# Fitting a minibinder to a winged helix-turn-helix regulator

How does a small protein grip a surface where oily side chains lie among acids? Burying the first is favorable, but covering the second strips away water that must be repaid with hydrogen bonds or opposite charges. That was the problem posed by our target, a winged helix-turn-helix transcriptional regulator from Pseudomonadota.

The target sequence: MIFRSPDGAPSTPEIDEIVLQVIGRIADKWTMCVLEVLAQNGVLRFTRIGELVGGISQRMLTKTLRQLEDDGFLIRTVYPEVPPRVEYQLTEIGASLCEAFCSVWLWAEAHRDQLRSGAALRRQQSMPGK

The starting minibinder, 89 residues long: SAEFEAIYRAYQREFAAATDTDEKQRIYDEANAKLHAVAMRQLDEAFAAGDLAGVERLREELRRYRLLWPFHRKLDLERAIRRRLEARQ

Predicted complex (target, then binder):
Amino acid sequence: MIFRSPDGAPSTPEIDEIVLQVIGRIADKWTMCVLEVLAQNGVLRFTRIGELVGGISQRMLTKTLRQLEDDGFLIRTVYPEVPPRVEYQLTEIGASLCEAFCSVWLWAEAHRDQLRSGAALRRQQSMPGK
Amino acid sequence: SAEFEAIYRAYQREFAAATDTDEKQRIYDEANAKLHAVAMRQLDEAFAAGDLAGVERLREELRRYRLLWPFHRKLDLERAIRRRLEARQ
């Protein structure tokens, strides 16, 4: 890694690895979709998250929520009812990650036409004949 | 500001007391709407006074309430600031 800390000092290998893992999370559409849906709604149950995200399988949603919980980006709370009521909500750092992603979103909006033209050219060049 | 803090503290108490997920969502939505209304009024006041430093203070303060200031609200605020800056020109 060639990152430097805000004070100009070289990053450590440990910090570089953490930064790369976070970058990987931002790039994962299911992860960011789930975080955004929770941010917009405050607290949700499993089924409602799946509905709002749309197009995500139950298996993938389970995997995504587990990863986010393990990373500390959301809280999973189980209430011992019959059947158990399970709720998901963002942690402070999960909400902070969504805030950081907002800057990336604004950048993409500002360059939308250029980005769309580049993607269209790559798809034309890589598409099979037809 | 005392207004944002009052909204946030009321939200925290109501959310902790609620036992139903739908009620918690309504409490969140209501608090978010209140925070949004106050933020927009403070933005208008800052522009009416020509207080661009006040606009920056508003941005920074809202970061403290990010659990009630979701991504789409932040986008809307930035768009509103841009429109108001363009209108002053």
């Amino acid at each position: 890694m060639i990152f430097r800390s805000p004070d100009g000092a070289p990053s450590t290998p440990e910090i570089d690895e953490i930064v790369l893992q976070v970058i990987g999370r931002i790039a994962d559409k299911w992860t960011m979709c789930v975080l955004e849906v929770l941010a917009q709604n405050g607290v949700l149950r499993f089924t409602r998250i799946g509905e709002l995200v749309g197009g995500i399988s139950q298996r993938m949603l389970t995997k995504t929520l587990r990863q986010l919980e393990d990373d500390g980006f959301l809280i999973r709370t189980v209430y011992p009812e019959v059947p158990p009521r399970v709720e998901y909500q963002l942690t402070e750092i999960g909400a902070s990650l969504c805030e950081a992603f907002c800057s990336v979103w604004l950048w993409a909006e500002a360059h939308r036409d250029q980005l769309r033209s580049g993607a269209a050219l790559r798809r034309q060049q890589s598409m099979p004949g037809k | 500001s005392a207004e944002f803090e009052a909204i946030y503290r009321a939200y925290q108490r109501e959310f902790a007391a609620a036992t139903d997920t739908d009620e918690k969502q309504r409490i969140y939505d209501e608090a978010n709407a209140k925070l949004h209304a106050v933020a927009m009024r403070q933005l208008d006041e800052a522009f009416a006074a020509g207080d661009l430093a006040g606009v920056e203070r508003l941005r920074e303060e809202l970061r403290r309430y990010r659990l009630l200031w979701p991504f789409h609200r932040k986008l809307d605020l930035e768009r509103a600031i841009r429109r108001r800056l363009e209108a002053r020109q």

All the structures and outcomes here were computed, and none was measured.

At the start, binder helices 1 and 2 met the target's loop around Val43 and the strands carrying Tyr79 and Glu87. Binder helix 3 and the following loop faced the target's acidic Glu92 and Glu99, while helix 4 covered its hydrophobic Phe101, Cys102 and Trp105. In each trial, a script mutated the best binder so far, which I will call the working design. Only improvements were carried forward.

## The polar rim and the acidic helix

The first trial changed Phe15 to Tyr in helix 1 and Gln25 to Arg in helix 2. The phenylalanine had rested against target Val43 and Gln89, while the glutamine had only grazed target Asn41, Val43 and Leu44. With both mutations in place, predicted binding fell. Tyr15 hydrogen-bonded to target Gln89 and Arg25 to target Asn41, but the ring's packing was gone and the arginine lay near target Arg48. Lost packing or charge repulsion may have outweighed the new bonds.

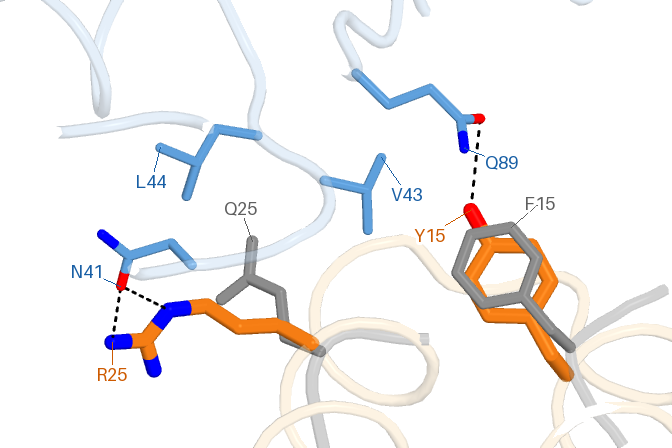
Phe15 to Tyr and Gln25 to Arg, with old side chains in gray, new ones in orange, and target Asn41, Val43, Leu44 and Gln89 in blue. In every panel, a dashed line is a polar contact in that particular model; the text goes by what most predictions agree on, which may be fewer bonds.

Next came Arg66 to Met and Leu67 to Phe, in the loop after helix 3. The arginine had formed salt bridges with target Glu92 and Glu99, and the leucine had touched Glu92. The binder bearing these mutations was predicted to underperform the working design. Both new side chains reached target Ala95, but neither could pair with an acid, a likely cost on this surface.

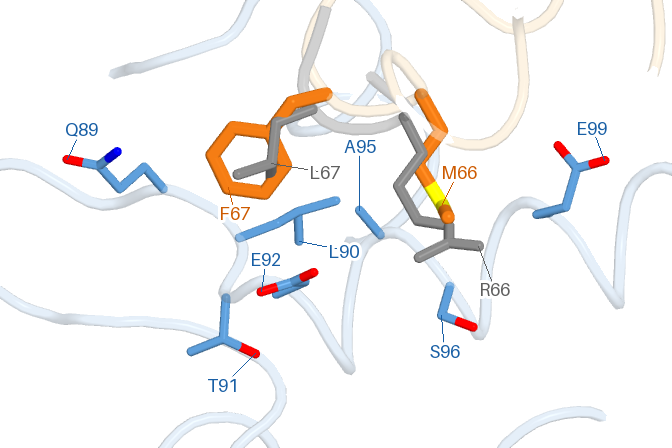
Arg66 to Met and Leu67 to Phe beside target Glu92, Ala95 and Glu99.

The third trial combined Tyr28 to Phe, in helix 2, with Leu67 to Thr, beside target Glu92. The tyrosine had hydrogen-bonded to the backbone of target Ala39 and lain against Asn41 and Gly42. The complex was expected to form about as readily as before. Phe28 lost the bond but added contact with target Gln40, perhaps in compensation, and Thr67 still touched the same glutamate.

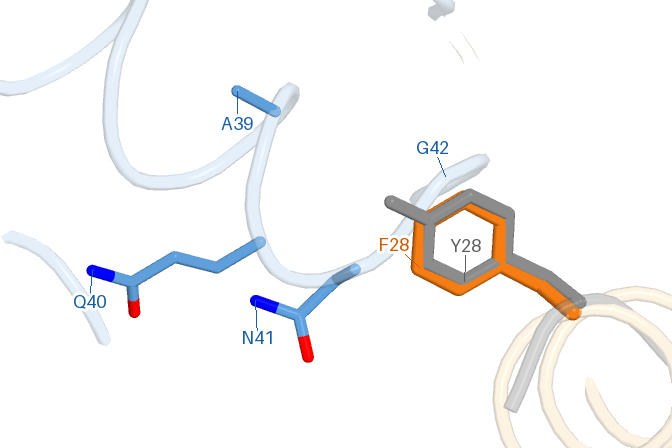
Tyr28 to Phe against target Ala39 through Gly42.

Then Thr19 went to Asp and Arg66 to Trp. The threonine, in the first loop, had bonded through its backbone to target Arg85, while the arginine had bridged target Glu92 and Glu99. Relative to the working design, modelled binding deteriorated. Asp19 kept the backbone bond, and Trp66 lay on target Thr91, Glu92 and Ala95. Again the missing salt bridges were a plausible cause, though neither mutation was tested alone.

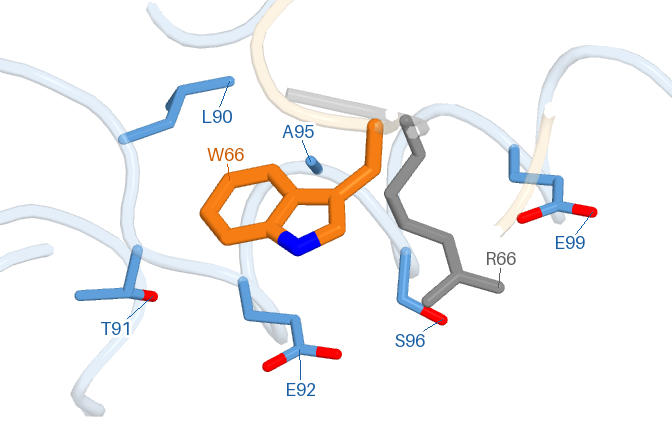
Arg66 to Trp near target Thr91, Glu92, Ala95 and Glu99.

## The hydrophobic patch and the strands

In helix 4, Phe71 to Met replaced a ring that had contacted target Glu36, Phe101, Cys102 and Trp105. With methionine in place, computed binding stayed about level, so the mutation was not kept. Met71 retained those partners except Trp105, suggesting that a flexible hydrophobic chain could stand in for the ring.

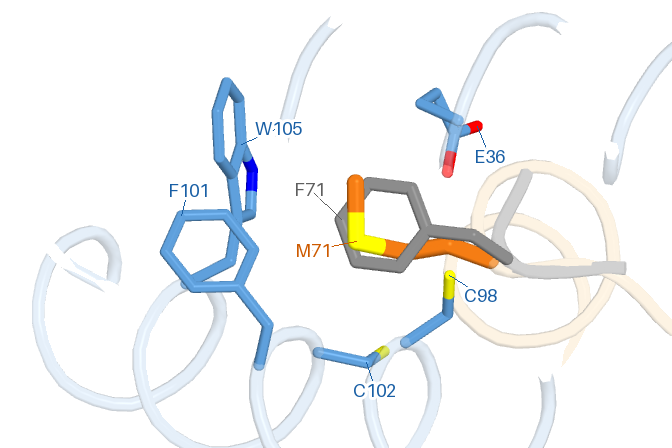
Phe71 to Met among target Glu36, Phe101, Cys102 and Trp105.

Thr21 to Ser and Lys24 to Arg followed in helix 2. The threonine had touched target Val43 and Arg45 and hydrogen-bonded to Glu87. The lysine had paired with that same acid and bonded to target Tyr79. This binder was predicted to underperform the working design by a wide margin. It could not be placed reliably on the target, so its contacts offered no explanation. Even chemically conservative swaps may upset the geometry of a polar network.

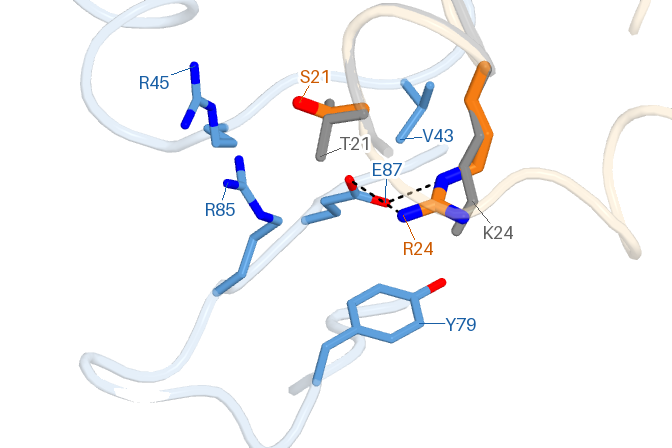
Thr21 to Ser and Lys24 to Arg with target Tyr79, Arg85 and Glu87.

## Around the target's Asn41

The next trial made Thr19 to Tyr and Gln25 to Phe, at the backbone bond to target Arg85 and the glancing contact with target Asn41, respectively. The complex was expected to form less readily. The backbone bond survived and Phe25 settled against that asparagine, so the contacts gave no clear reason.

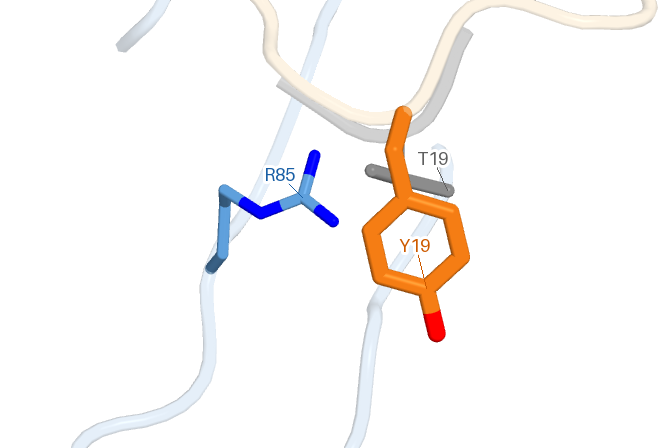
Thr19 to Tyr beside target Arg85.

Gln25 to Tyr then altered that lightly engaged position alone. Relative to the working design, predicted binding deteriorated. Tyr25 leaned on target Asn41, while binder Arg66 lost its packing against target Glu92. An aromatic ring here may have been too bulky, nudging the binder out of position.

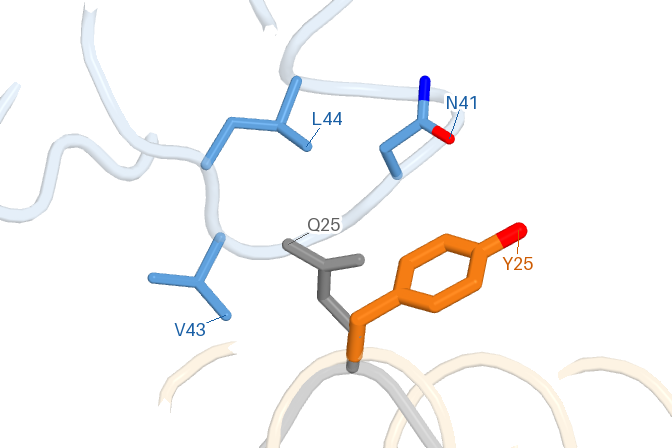
Gln25 to Tyr near target Asn41, Val43 and Leu44.

Thr19 to Leu came with Tyr28 to Arg, replacing residues that had bonded to target Arg85 and Ala39, respectively. With this pair in place, modelled binding fell. Leu19 kept its backbone bond and Arg28 bonded to the backbones of target Ala39 and Gln40, but binder Phe71 lost touch with target Glu36. Immobilizing a long, charged side chain possibly cost more than its bonds returned.

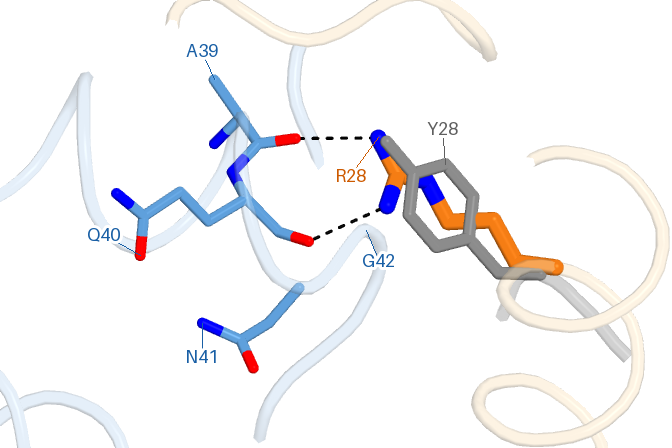
Tyr28 to Arg against target Ala39 through Gly42.

Gln25 to Ile and Tyr28 to His were tried together, where the glutamine had skimmed the target's loop and the tyrosine had held its Ala39 backbone. The binder bearing both was predicted to outperform the working design, and took its place. Ile25 packed against target Val43, while His28 preserved the tyrosine's contacts with a smaller ring. Either the hydrophobic match or the more compact fit could have helped.

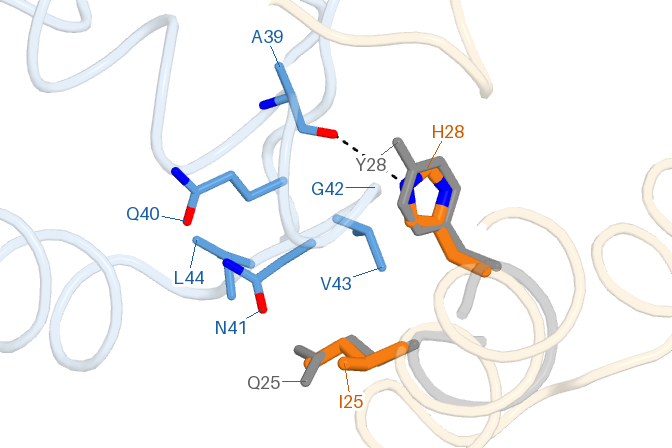
Gln25 to Ile and Tyr28 to His along target Ala39 through Leu44.

## The target's Glu36 and the neighboring rim

On this new background, Phe71 to Met was tried again, removing the ring from target Glu36, Phe101, Cys102 and Trp105. The complex was expected to form more readily, and the mutation was kept. Met71 stayed against target Phe101 and Cys102 and made a backbone hydrogen bond to Glu36. Binder His72 also gained bonds to target Glu36 and Gln40. The same mutation had been neutral earlier, so the helix 2 changes may have let helix 4 seat differently.

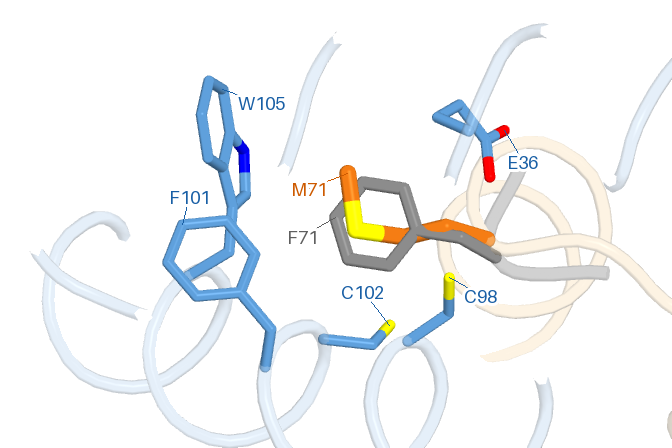
Phe71 to Met with target Glu36, Cys98, Phe101 and Cys102.

His28 to Glu and Arg63 to Gln came next. The histidine had bonded to target Ala39, and the arginine, in helix 3, had formed a salt bridge with target Glu99. Relative to the working design, computed binding deteriorated sharply. No trustworthy arrangement of the complex emerged. Both mutations made the binder more negative, which plausibly suited this acidic site poorly.

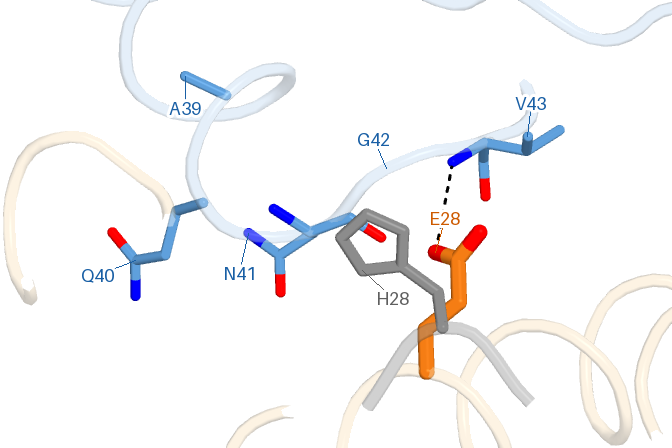
His28 to Glu with target Ala39 through Val43.

Thr21 to Ile replaced a residue then hydrogen-bonded to target Arg85 and Glu87. With isoleucine in place, predicted binding stayed roughly level, and threonine remained. Ile21 lay against target Val43, Leu44, Arg45 and Glu87, apparently trading polar bonds for packing of similar worth.

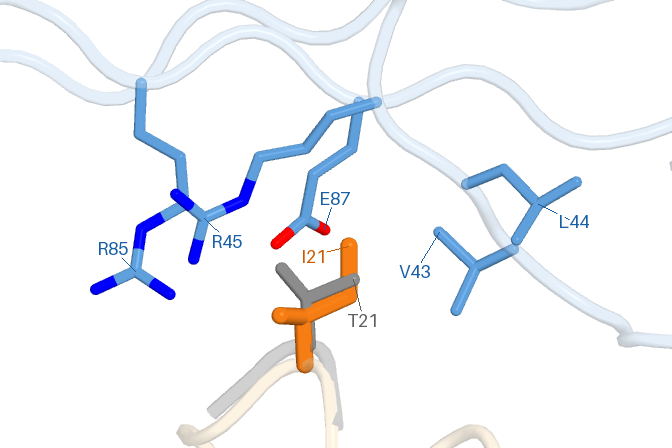
Thr21 to Ile among target Val43, Arg45, Arg85 and Glu87.

Asp29 to Gln, in helix 2, was paired with His72 to Arg, in helix 4. The aspartate had lacked a lasting partner, while the histidine had bonded to target Glu36 and Gln40. This binder outperformed the working design in the prediction and replaced it. Gln29 hydrogen-bonded to target Asn41, and Arg72 kept only the backbone bond to target Glu36. The gain might have come from the new bond or from the more positive overall charge.

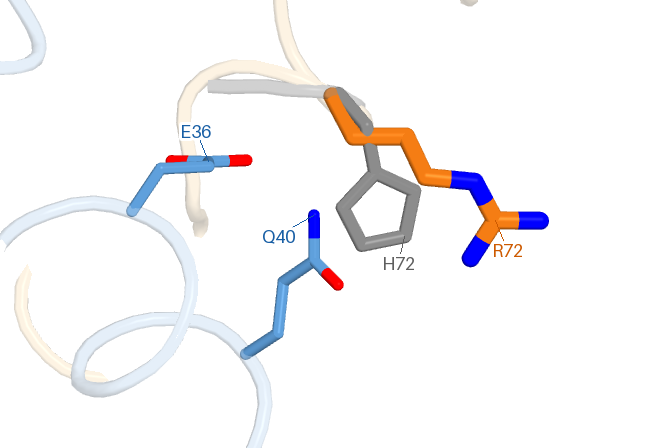
His72 to Arg beside target Glu36 and Gln40.

## Along binder helix 4

The following trial made His28 to Tyr, at the contact with target Ala39, and Arg73 to Phe, at a helix 4 position with no regular partner. The complex was expected to form less readily. Tyr28 kept the bond to target Ala39 and Phe73 found no partner, but binder Met71 and Arg72 lost their backbone bonds to target Glu36. This again suggested coupling between the helices, although either mutation could have been responsible.

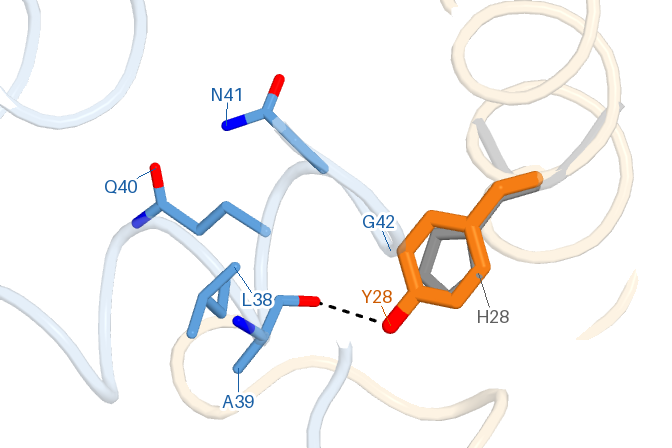
His28 to Tyr against target Leu38 through Gly42.

Ile25 to Gln and Lys74 to Arg replaced one residue resting on target Val43 and another on target Glu99 and Cys102. Relative to the working design, modelled binding was essentially unchanged, and neither was kept. Gln25 bonded to target Asn41, Arg74 kept the lysine's contacts, and binder Thr21 reached target Val43 and Leu44. The isoleucine thus seemed dispensable in this setting.

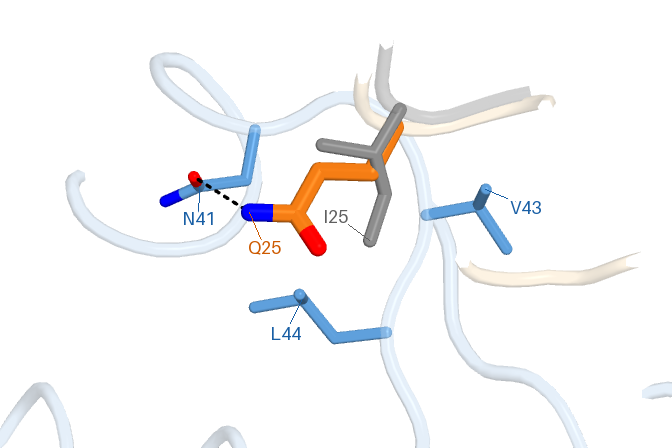
Ile25 to Gln near target Asn41, Val43 and Leu44.

Phe4 to Leu, in helix 1, accompanied Lys74 to Ile. The phenylalanine had made no persistent contact, and the lysine had lain against target Glu99 and Cys102, by now without its original salt bridge. With both in place, predicted binding rose, and both were carried forward. Ile74 kept those neighbors, while binder Phe15, Leu67 and Met71 gained packing against target Gly42, Leu90 and Glu36, respectively. A position used only for packing may have preferred a nonpolar chain, though Leu4 could have contributed indirectly.

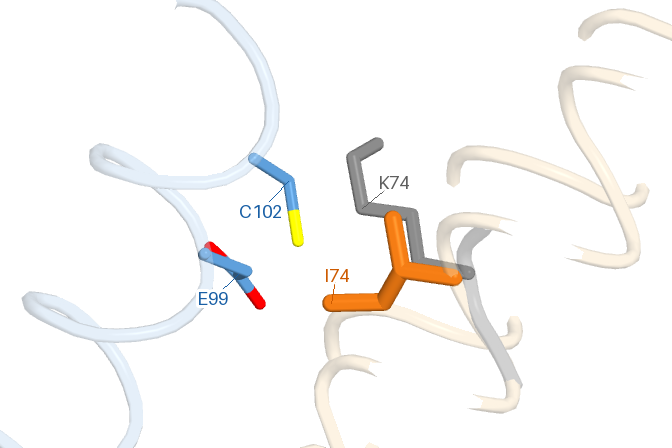
Lys74 to Ile against target Glu99 and Cys102.

Leu67 to Asp was combined with Met71 to Phe. The leucine had touched target Leu90 and Glu92, and the methionine had nestled among target Met32, Glu36, Cys98, Phe101 and Cys102. This binder was predicted to fall far short of the working design. Asp67 lost both partners and merely brushed target Ala39, while Phe71 reached target Trp105 but gave up Met32, Cys98 and the backbone bond to Glu36. Repulsion between the aspartate and target Glu92 may have compounded a poorer fit of the ring.

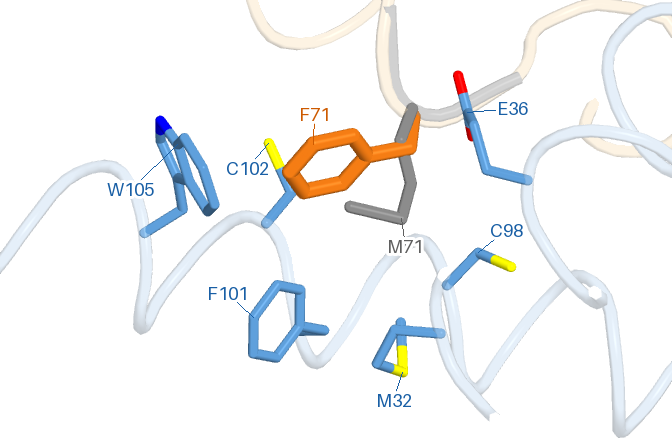
Met71 to Phe among target Met32, Glu36, Cys98, Phe101, Cys102 and Trp105.

## The whole interface

The best design carried Phe4 to Leu, Gln25 to Ile, Tyr28 to His, Asp29 to Gln, Phe71 to Met, His72 to Arg and Lys74 to Ile. It was predicted to bind far better than the start, with a confidently modelled interface.

Its sequence: SAELEAIYRAYQREFAAATDTDEKIRIHQEANAKLHAVAMRQLDEAFAAGDLAGVERLREELRRYRLLWPMRRILDLERAIRRRLEARQ

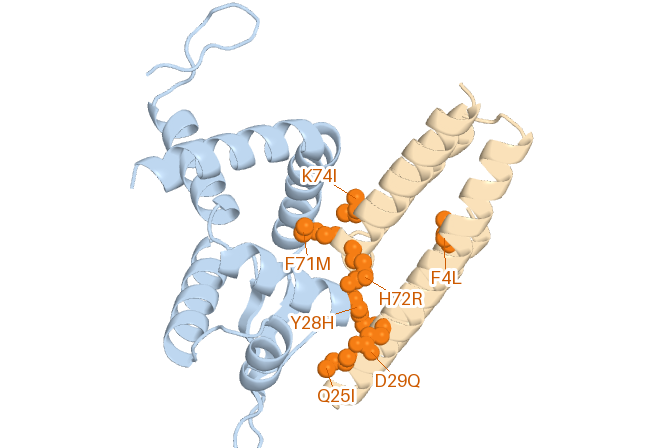
The final complex, with the target in pale blue, the binder in pale orange and the side chains that differ from the start as orange spheres.

So what did this target want? On its hydrophobic patch, the predictions favored nonpolar side chains: binder Met71, Ile74 and Leu75, with the backbone at 71 and 72 bonded to target Glu36. Around target Asn41, they favored a compact hydrogen-bonding histidine at binder position 28, a neutral amide at 29, and isoleucine or glutamine at 25. At the strands, the favored binders retained Lys24 against target Glu87 and tolerated threonine or isoleucine at 21. They also kept Phe15 and Leu67 for packing, and arginines at 63, 66, 79 and 82 facing target Glu92, Glu99 and Glu109.

The predictions argued against an aromatic ring at binder position 25 and, on the evidence of paired mutations only, against acids at 28 or 67, hydrophobic replacements for Arg66, and serine at 21 together with arginine at 24. Overall, they favored close nonpolar packing on the patch, with positive charges and hydrogen bonds to meet the acids around it.